Q: How does a nanobody grip a site where acidic side chains lie among aromatic and aliphatic ones, spread over strands and loops? The target is an immunity protein 40 domain-containing protein from the Rhizobium/Agrobacterium group.

Target sequence: MQIIWSDKADRILAVGVWLGPERSNWALTKEQVLNAIGELRDADIVILGGDVLSGPDKCFRDTYANWYFEPSTSCIDSDAVLASALKASSYVRNYPDDDAYFVIVTSDA

Starting nanobody: ELQLVESGGGLVQAGGSLTVSCAASGDIFTLFRMGWSRQAPGKERELVAEISRGGITNYADTVKGRFTISRDNAKNTLYLQMNSLKPEDTAMYYCAAGNVGGPGFENGHWGQGTQVTVSG

Structure prediction before any mutation:
């Protein structure tokens, strides 16, 4: 019910599990987040970054590993959408722990 | 540059509740790890709570179960809800934003603080 990022972004990210009892975001597996990155790109949503958690589910721990994307302007354009998705997918594909969970931070599109 | 302004401090009786807020401007708030630190007279500054860009929270043992950090990215605002307040919670409370991409708050952005005084 509560909107976290946007209707569109939330539907894409909701394939994950809720992050904590506050339900502030979702934690996605590597396979889930790689698919979600593509869907966010296709929905013209900039990915501002992400955080990495170690599991298991319900006992997530912040690893403090992360990536970020700073748009060069406040105006969102297709170049920013593509670049942010490429950075996100590259980071996730190269992350050495395949059992990690990922938490996405999006723009308000 | 990111600017942080705290508000909501005041005098409260022991056992009471108080919410302090931090308004952010001048940069993209969503990119920052945010936190609350406090400093009592004659004591070292202490990190009380932190919240990642994506909503992951951590608390000092002295406040777990009593304090709740939250952020509203649409309003560029950080909150600290303080319940079951004790006289030892009396301190200047500072809002902090970490450097983009880095852990910690040491070289980040800080507000000027809001005073919380718990009488009791």
């Amino acid at each position: 019910m509560q909107i976290i990022w946007s209707d569109k972004a939330d539907r894409i990210l909701a394939v994950g599990v809720w992050l904590g009892p506050e339900r502030s975001n979702w934690a996605l597996t590597k396979e889930q987040v790689l698919n979600a990155i593509g869907e966010l790109r296709d929905a013209d949503i900039v990915i501002l970054g992400g955080d990495v958690l170690s599991g298991p589910d319900k006992c997530f721990r912040d690893t403090y590993a992360n990536w970020y994307f700073e748009p060069s302007t406040s105006c969102i354009d297709s170049d920013a959408v593509l670049a942010s998705a490429l950075k996100a997918s590259s980071y996730v594909r190269n992350y050495p722990d395949d059992d990690a969970y990922f938490v996405i931070v999006t723009s308000d599109a | 540059e990111l600017q942080l302004v705290e508000s909501g401090g005041g005098l409260v009786q022991a056992g009471g509740s108080l919410t302090v807020s931090c308004a952010a401007s001048g940069d993209i708030f969503t990119l920052f790890r945010m936190g609350w630190s406090r400093q009592a007279p004659g004591k070292e500054r202490e990190l009380v709570a932190e919240i990642s860009r994506g909503g992951i929270t951590n608390y000092a043992d002295t406040v777990k179960g009593r304090f709740t950090i939250s952020r509203d990215n649409a309003k560029n605002t950080l909150y600290l809800q303080m319940n079951s307040l004790k006289p030892e919670d009396t301190a200047m409370y500072y809002c902090a934003a970490g450097n983009v991409g880095g852990p910690g708050f040491e070289n980040g952005h800080w507000g000027q603080g809001t005073q919380v005084t718990v009488s009791g």

A: It has to cover nonpolar surface while giving partners to the polar groups it buries. At the start, the binder's CDR2 sits around target Asp51, CDR1 reaches Leu48 and Glu70, and CDR3 meets Tyr68. Both the structures and the binding outcomes judged from them are computed, not measured. Numbering is sequential along each chain, with no antibody scheme, and each variant is compared with the parent, the best design so far.

Q: The binder's Gly54, in CDR2, hydrogen-bonds through its backbone to target Asn25 and Asp51. What does phenylalanine in its place do?

A: Predicted binding is greatly reduced, and the variant finds no reliable pose. There is probably no room for a ring where the backbone comes so close to the target.

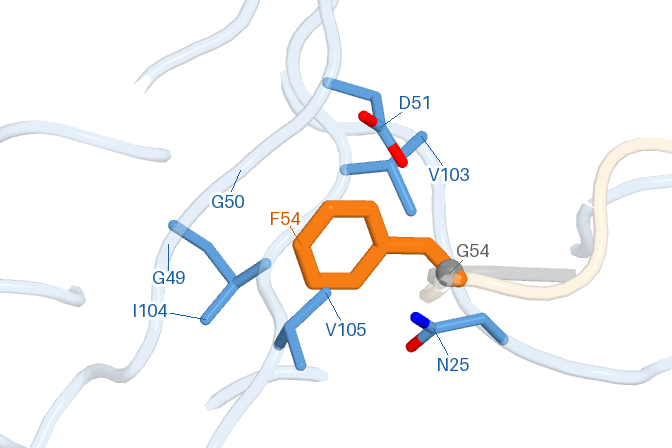
Phenylalanine (orange) in place of Gly54 (gray), overlaid on the parent's pose, with target residues including Asn25 and Asp51 in blue. Here and below, any dashes link polar atoms that lie close in one sampled model; the text goes by what most predictions agree on, which may be fewer bonds.

Q: In CDR1, Ile28 only grazes target Pro71. What about arginine in place of Ile28?

A: That is predicted to strengthen binding, and this variant becomes the parent. Arg28 forms a salt bridge with target Glu70, so a marginal contact likely gives way to a useful charge pair. The binder's Glu50 also gains packing on target Tyr64, and its Asn58 a hydrogen bond to Asp62.

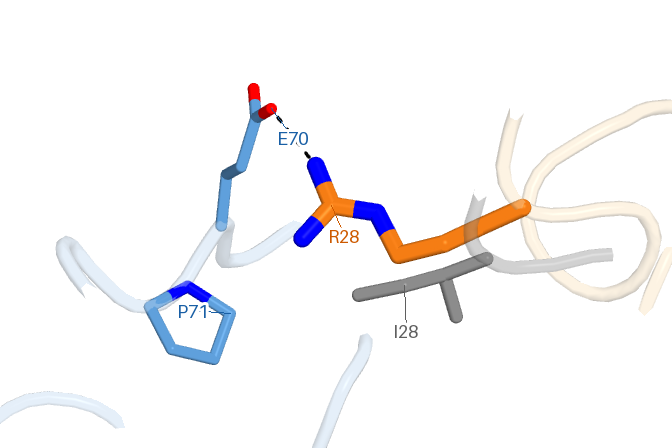
Arginine in place of Ile28, with target Glu70 and Pro71.

Q: And tryptophan in place of Phe32, a CDR1 residue with no lasting target contact?

A: Predicted binding is essentially unchanged, so the parent stays. In this pose the larger ring does not engage the target either.

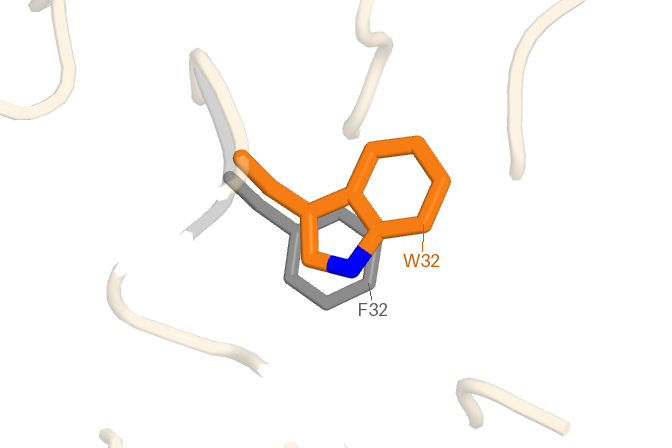
Tryptophan in place of Phe32, with no target residue near enough to draw.

Q: Ser52 in CDR2 hydrogen-bonds to target Asp51. How does asparagine fare there?

A: It is predicted to weaken binding severely, leaving no dependable pose. Asparagine can also donate hydrogen bonds, but its longer amide may not fit where the hydroxyl does.

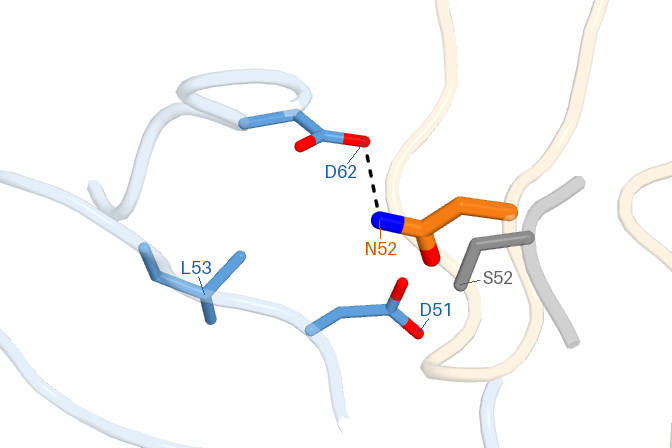
Asparagine in place of Ser52, with target Asp51, Leu53 and Asp62.

Q: Phe29 in CDR1 has no consistent contact with the target. What follows from arginine in its place?

A: Predicted binding is improved, and Arg29 joins Arg28 in the parent. It hydrogen-bonds to target Tyr68 and lies against Tyr68 and Glu70, plausibly because a long, positively tipped side chain suits that aromatic and acidic patch. Meanwhile the binder's Arg53 gains packing on Val105 and loses its bond to the Trp67 backbone, and its Glu50 comes near the like-charged Asp62.

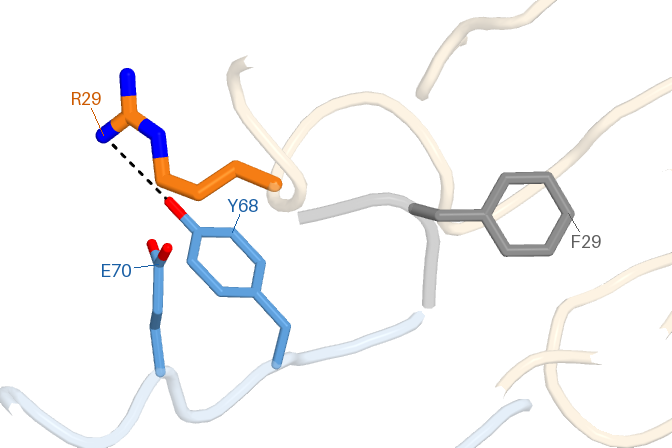
Arginine in place of Phe29, with the earlier binder overlaid on the new pose beside target Tyr68 and Glu70.

Q: What about methionine in place of Arg33, the CDR1 residue resting on target Tyr64?

A: Predicted binding falls steeply. Methionine keeps no stable contact with the target. Losing the packing may matter, as may losing the charge, since Arg33 pairs with target Asp62 in the starting design.

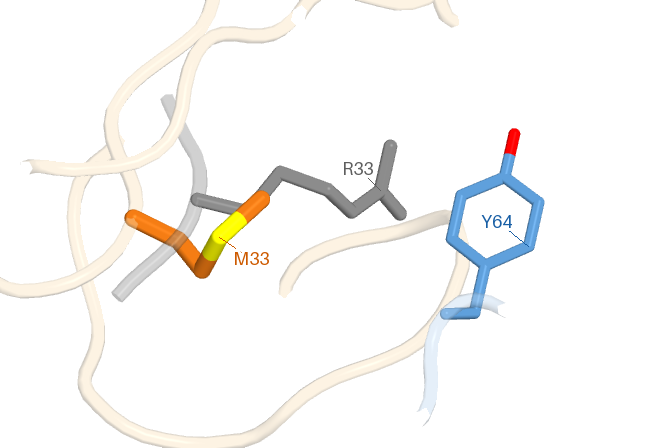
Methionine in place of Arg33, with target Tyr64.

Q: In CDR3, Gly102 just brushes target Tyr64. What does proline do in its place?

A: It leaves predicted binding about the same and is not kept. Proline does pack against Tyr64, but apparently to little effect.

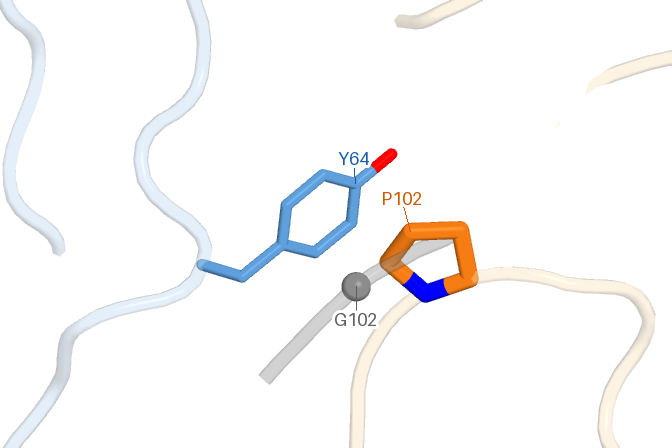
Proline in place of Gly102, with target Tyr64.

Q: Ile56 in CDR2 sits against target Leu19, Asp51, Leu53, Asp62 and Val103. What about phenylalanine in place of Ile56?

A: Predicted binding holds level, and isoleucine stays. The ring keeps Leu19, Leu53 and Asp62 while trading Asp51 and Val103 for Phe60 and Arg61. The binder's Tyr59 gains a hydrogen bond to target Glu22, while its Asn58 loses the one to Asp62. Gains and losses seem to cancel.

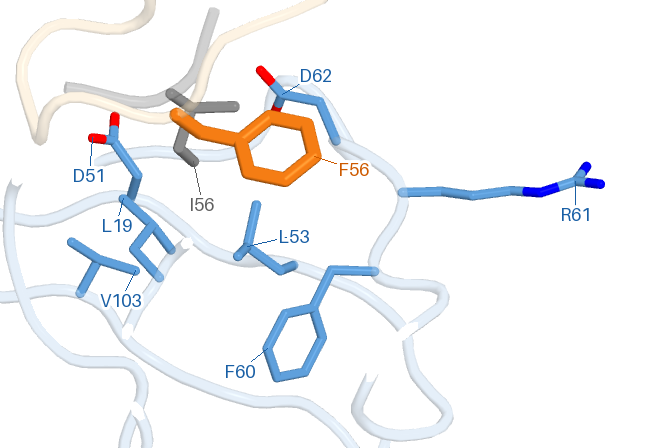
Phenylalanine in place of Ile56, with target residues including Leu19, Leu53, Phe60 and Arg61.

Q: And arginine in place of Pro103, which leans on target Tyr64 from CDR3?

A: There is no clear change in predicted binding, so the parent stands. Arginine leans on the same tyrosine and forms no salt bridge.

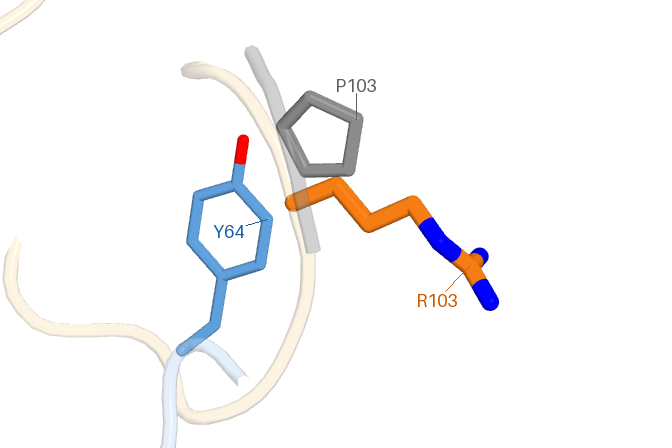
Arginine in place of Pro103, with target Tyr64.

Q: Arg53 in CDR2 now lies against target Leu48 and Val105. What happens with serine in its place?

A: The mutation is predicted to weaken binding greatly. Serine only skims Asp51 and Val105, the pose shifts, and the binder's Ile56 comes off Leu19. Arginine's long side chain probably supplies packing that helps seat the loop.

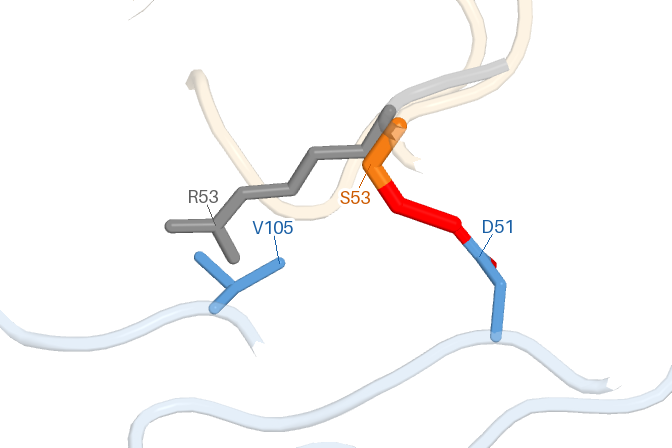
Serine in place of Arg53, with the earlier binder overlaid on the new pose beside target Asp51 and Val105.

Q: Val100 in CDR3 has no persistent target contact in this parent. What about tyrosine in place of Val100?

A: Predicted binding is about the same, and valine stays. Tyrosine reaches target Tyr64 and Asn66, but seemingly too lightly to count.

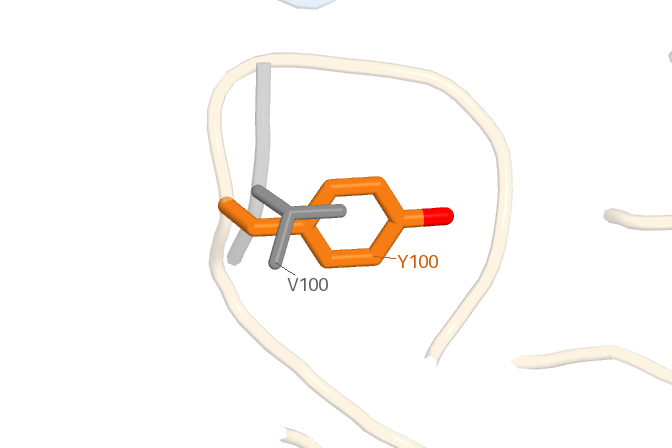
Tyrosine in place of Val100, with no target residue near enough to draw.

Q: What does tyrosine do in place of Ser52, the hydrogen-bond partner of target Asp51?

A: Predicted binding is sharply reduced, with no trustworthy pose. Tyrosine has a hydroxyl too, but carries it on a ring that is probably far too large here.

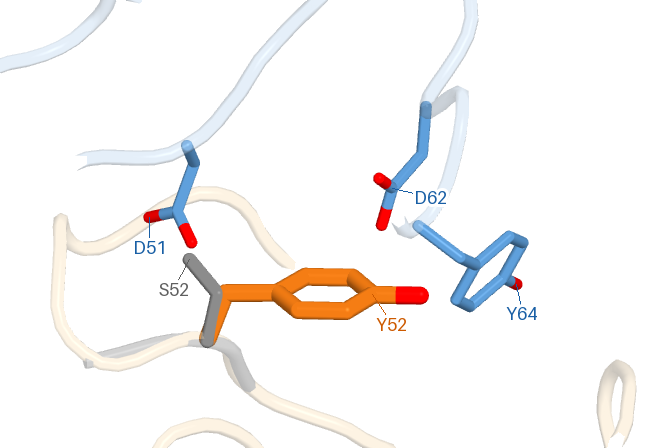
Tyrosine in place of Ser52, overlaid on the parent's pose, with target Asp51, Asp62 and Tyr64.

Q: And tryptophan in place of Val100, which still has no firm hold on the target?

A: This leaves predicted binding effectively unchanged and is not carried forward. Tryptophan only grazes target Tyr64, suggesting that bulk alone gains little at this position.

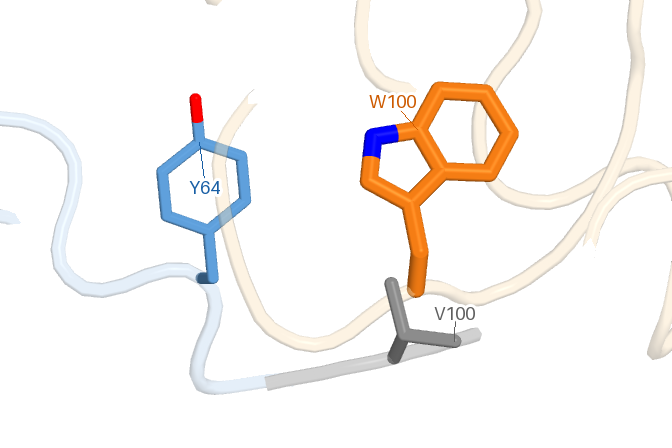
Tryptophan in place of Val100, with target Tyr64.

Q: How about proline in place of Ile56, on the target patch formed by Leu19, Asp51, Leu53, Asp62 and Val103?

A: Predicted binding is reduced. Proline keeps that patch except for Asp62, but the binder's Gly54 loses its backbone bond to Asp51, and its Glu50 no longer packs on Tyr64. Since phenylalanine is tolerated, the likely problem is proline's constraint on the loop backbone.

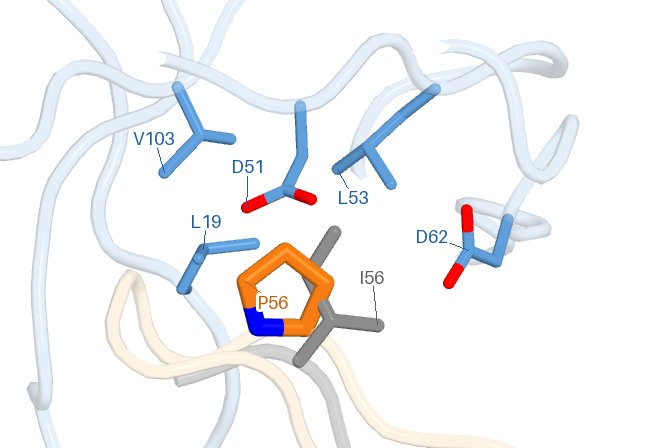
Proline in place of Ile56, with target Leu19, Asp51, Leu53, Asp62 and Val103.

Q: Glu50 in CDR2 hydrogen-bonds to target Tyr64 and packs against it, close to the negative Asp62. What does lysine in its place do?

A: It is predicted to weaken binding. Lysine still hydrogen-bonds to Tyr64, but the packing goes, as does the bond from the binder's Asn58 to Asp62. Those contacts may be worth more than relief from charge repulsion.

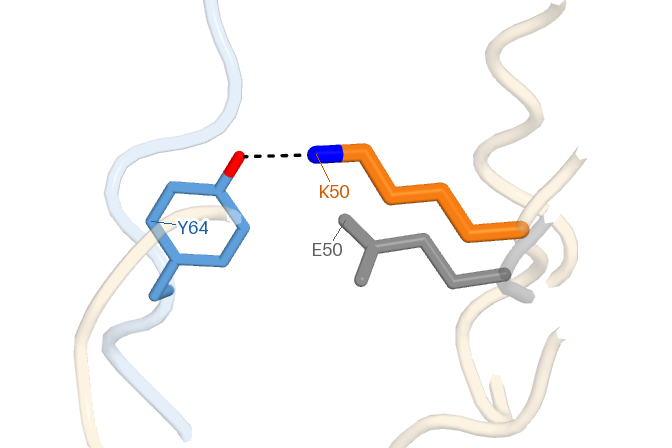
Lysine in place of Glu50, with target Tyr64.

Q: In the present parent, Phe32 rests on target Tyr68. What does tryptophan in place of Phe32 do in this setting?

A: Here predicted binding is improved, and the variant becomes the parent. Trp32 lies over target Leu48, Gly49, Gly50, Asp51, Asn66, Tyr68 and Val105, and hydrogen-bonds to Asp51. The binder's Arg28 also picks up packing on Leu48 and salt bridges with Glu70 and Asp108. The target's glycines probably leave room for a broad ring. The same mutation is neutral without Arg29, which suggests that the change at position 29 brings position 32 within reach.

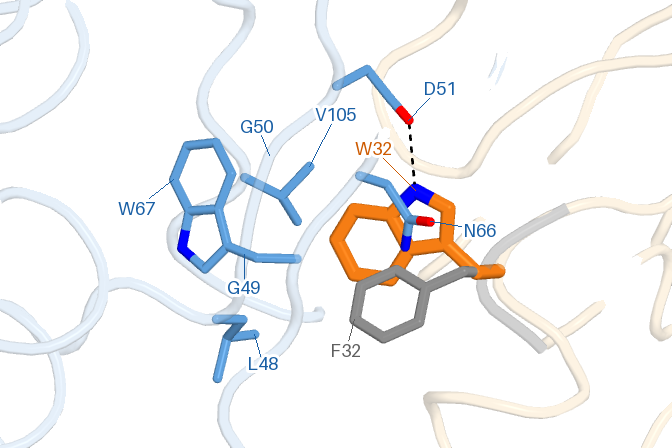
Tryptophan in place of Phe32, with target residues including Gly49, Gly50, Asp51 and Val105.

Q: With Arg28 touching target Leu48 and pairing with Glu70 and Asp108, what about lysine in its place?

A: Predicted binding barely moves, and arginine stays. Lysine packs on Tyr68 instead, without either salt bridge. The binder's Arg53 also loses a salt bridge to Asp108, and its framework Ala74 leaves Ala109. The contacts do not explain why this costs so little.

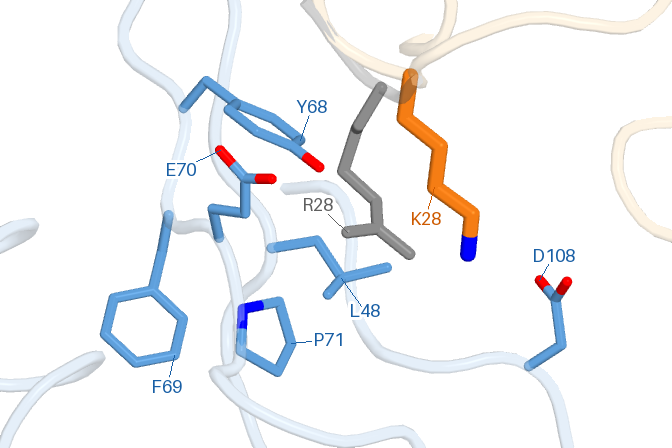
Lysine in place of Arg28, with target residues including Leu48, Tyr68, Glu70 and Asp108.

Q: What about isoleucine in place of Gly54, whose backbone bonds to target Asn25 and Asp51?

A: Predicted binding drops heavily, and no convincing pose emerges. As with phenylalanine, a bulky side chain probably blocks the backbone's close approach.

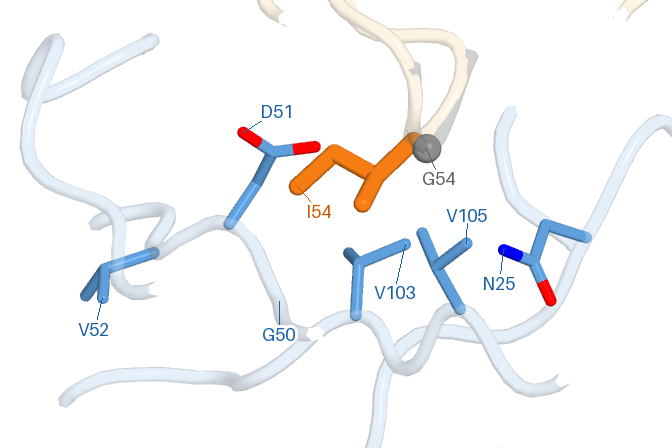
Isoleucine in place of Gly54, overlaid on the parent's pose, with target residues including Asn25 and Asp51.

Q: And threonine in place of Ser52, at that hydrogen bond to target Asp51?

A: Predicted binding is practically unchanged, so serine stays. Threonine keeps the bond and adds packing on Asp51, while the binder's Ala74 loses touch with Ala109. Set beside asparagine and tyrosine, this points to a need for a small side chain with a hydroxyl near the backbone.

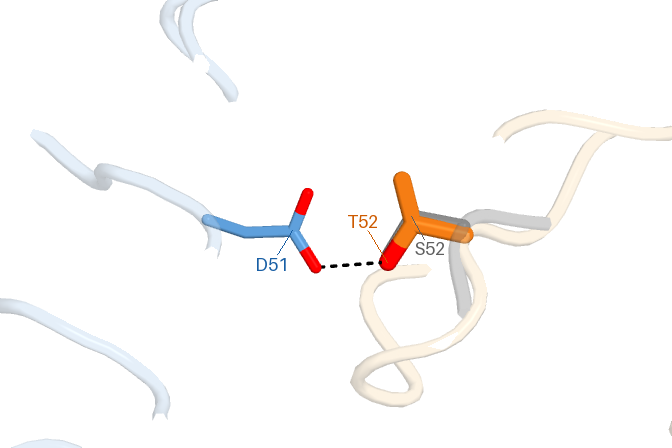
Threonine in place of Ser52, with target Asp51.

Q: Which design ranks best overall?

A: The one with arginine in place of both Ile28 and Phe29, and tryptophan in place of Phe32. Its predicted binding is greatly improved over the start, and its interface is modelled with confidence.

Its sequence: ELQLVESGGGLVQAGGSLTVSCAASGDRRTLWRMGWSRQAPGKERELVAEISRGGITNYADTVKGRFTISRDNAKNTLYLQMNSLKPEDTAMYYCAAGNVGGPGFENGHWGQGTQVTVSG

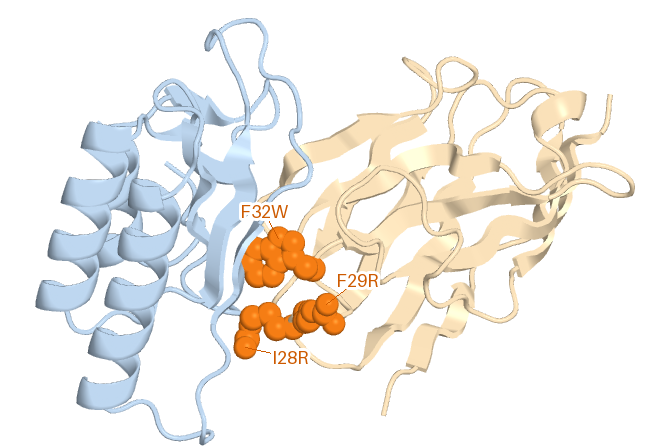
The whole final complex, with the target pale blue, the binder pale orange and the side chains that differ from the start as orange spheres.

Q: So what does this target want from a binder?

A: The predictions favor an interface carried by CDR1 and CDR2. In CDR1, that means arginine or lysine at 28 and arginine at 29, near target Tyr68 and Glu70. With Arg29 present, they favor tryptophan at 32 over the target's Gly49 and Gly50, and they keep arginine at 33 beside Asp62 and Tyr64.

In CDR2, they favor glutamate at 50 against target Tyr64, arginine at 53 on Val105, and isoleucine or phenylalanine at 56 on Leu19 and Leu53. Target Asp51 is best met by serine or threonine at 52 and glycine at 54.

The larger side chains tried in CDR3 add nothing clear. The changes to avoid, on these predictions, are bulk at 52 or 54, swapping Arg33 or Arg53 for a shorter neutral residue, lysine at 50 and proline at 56.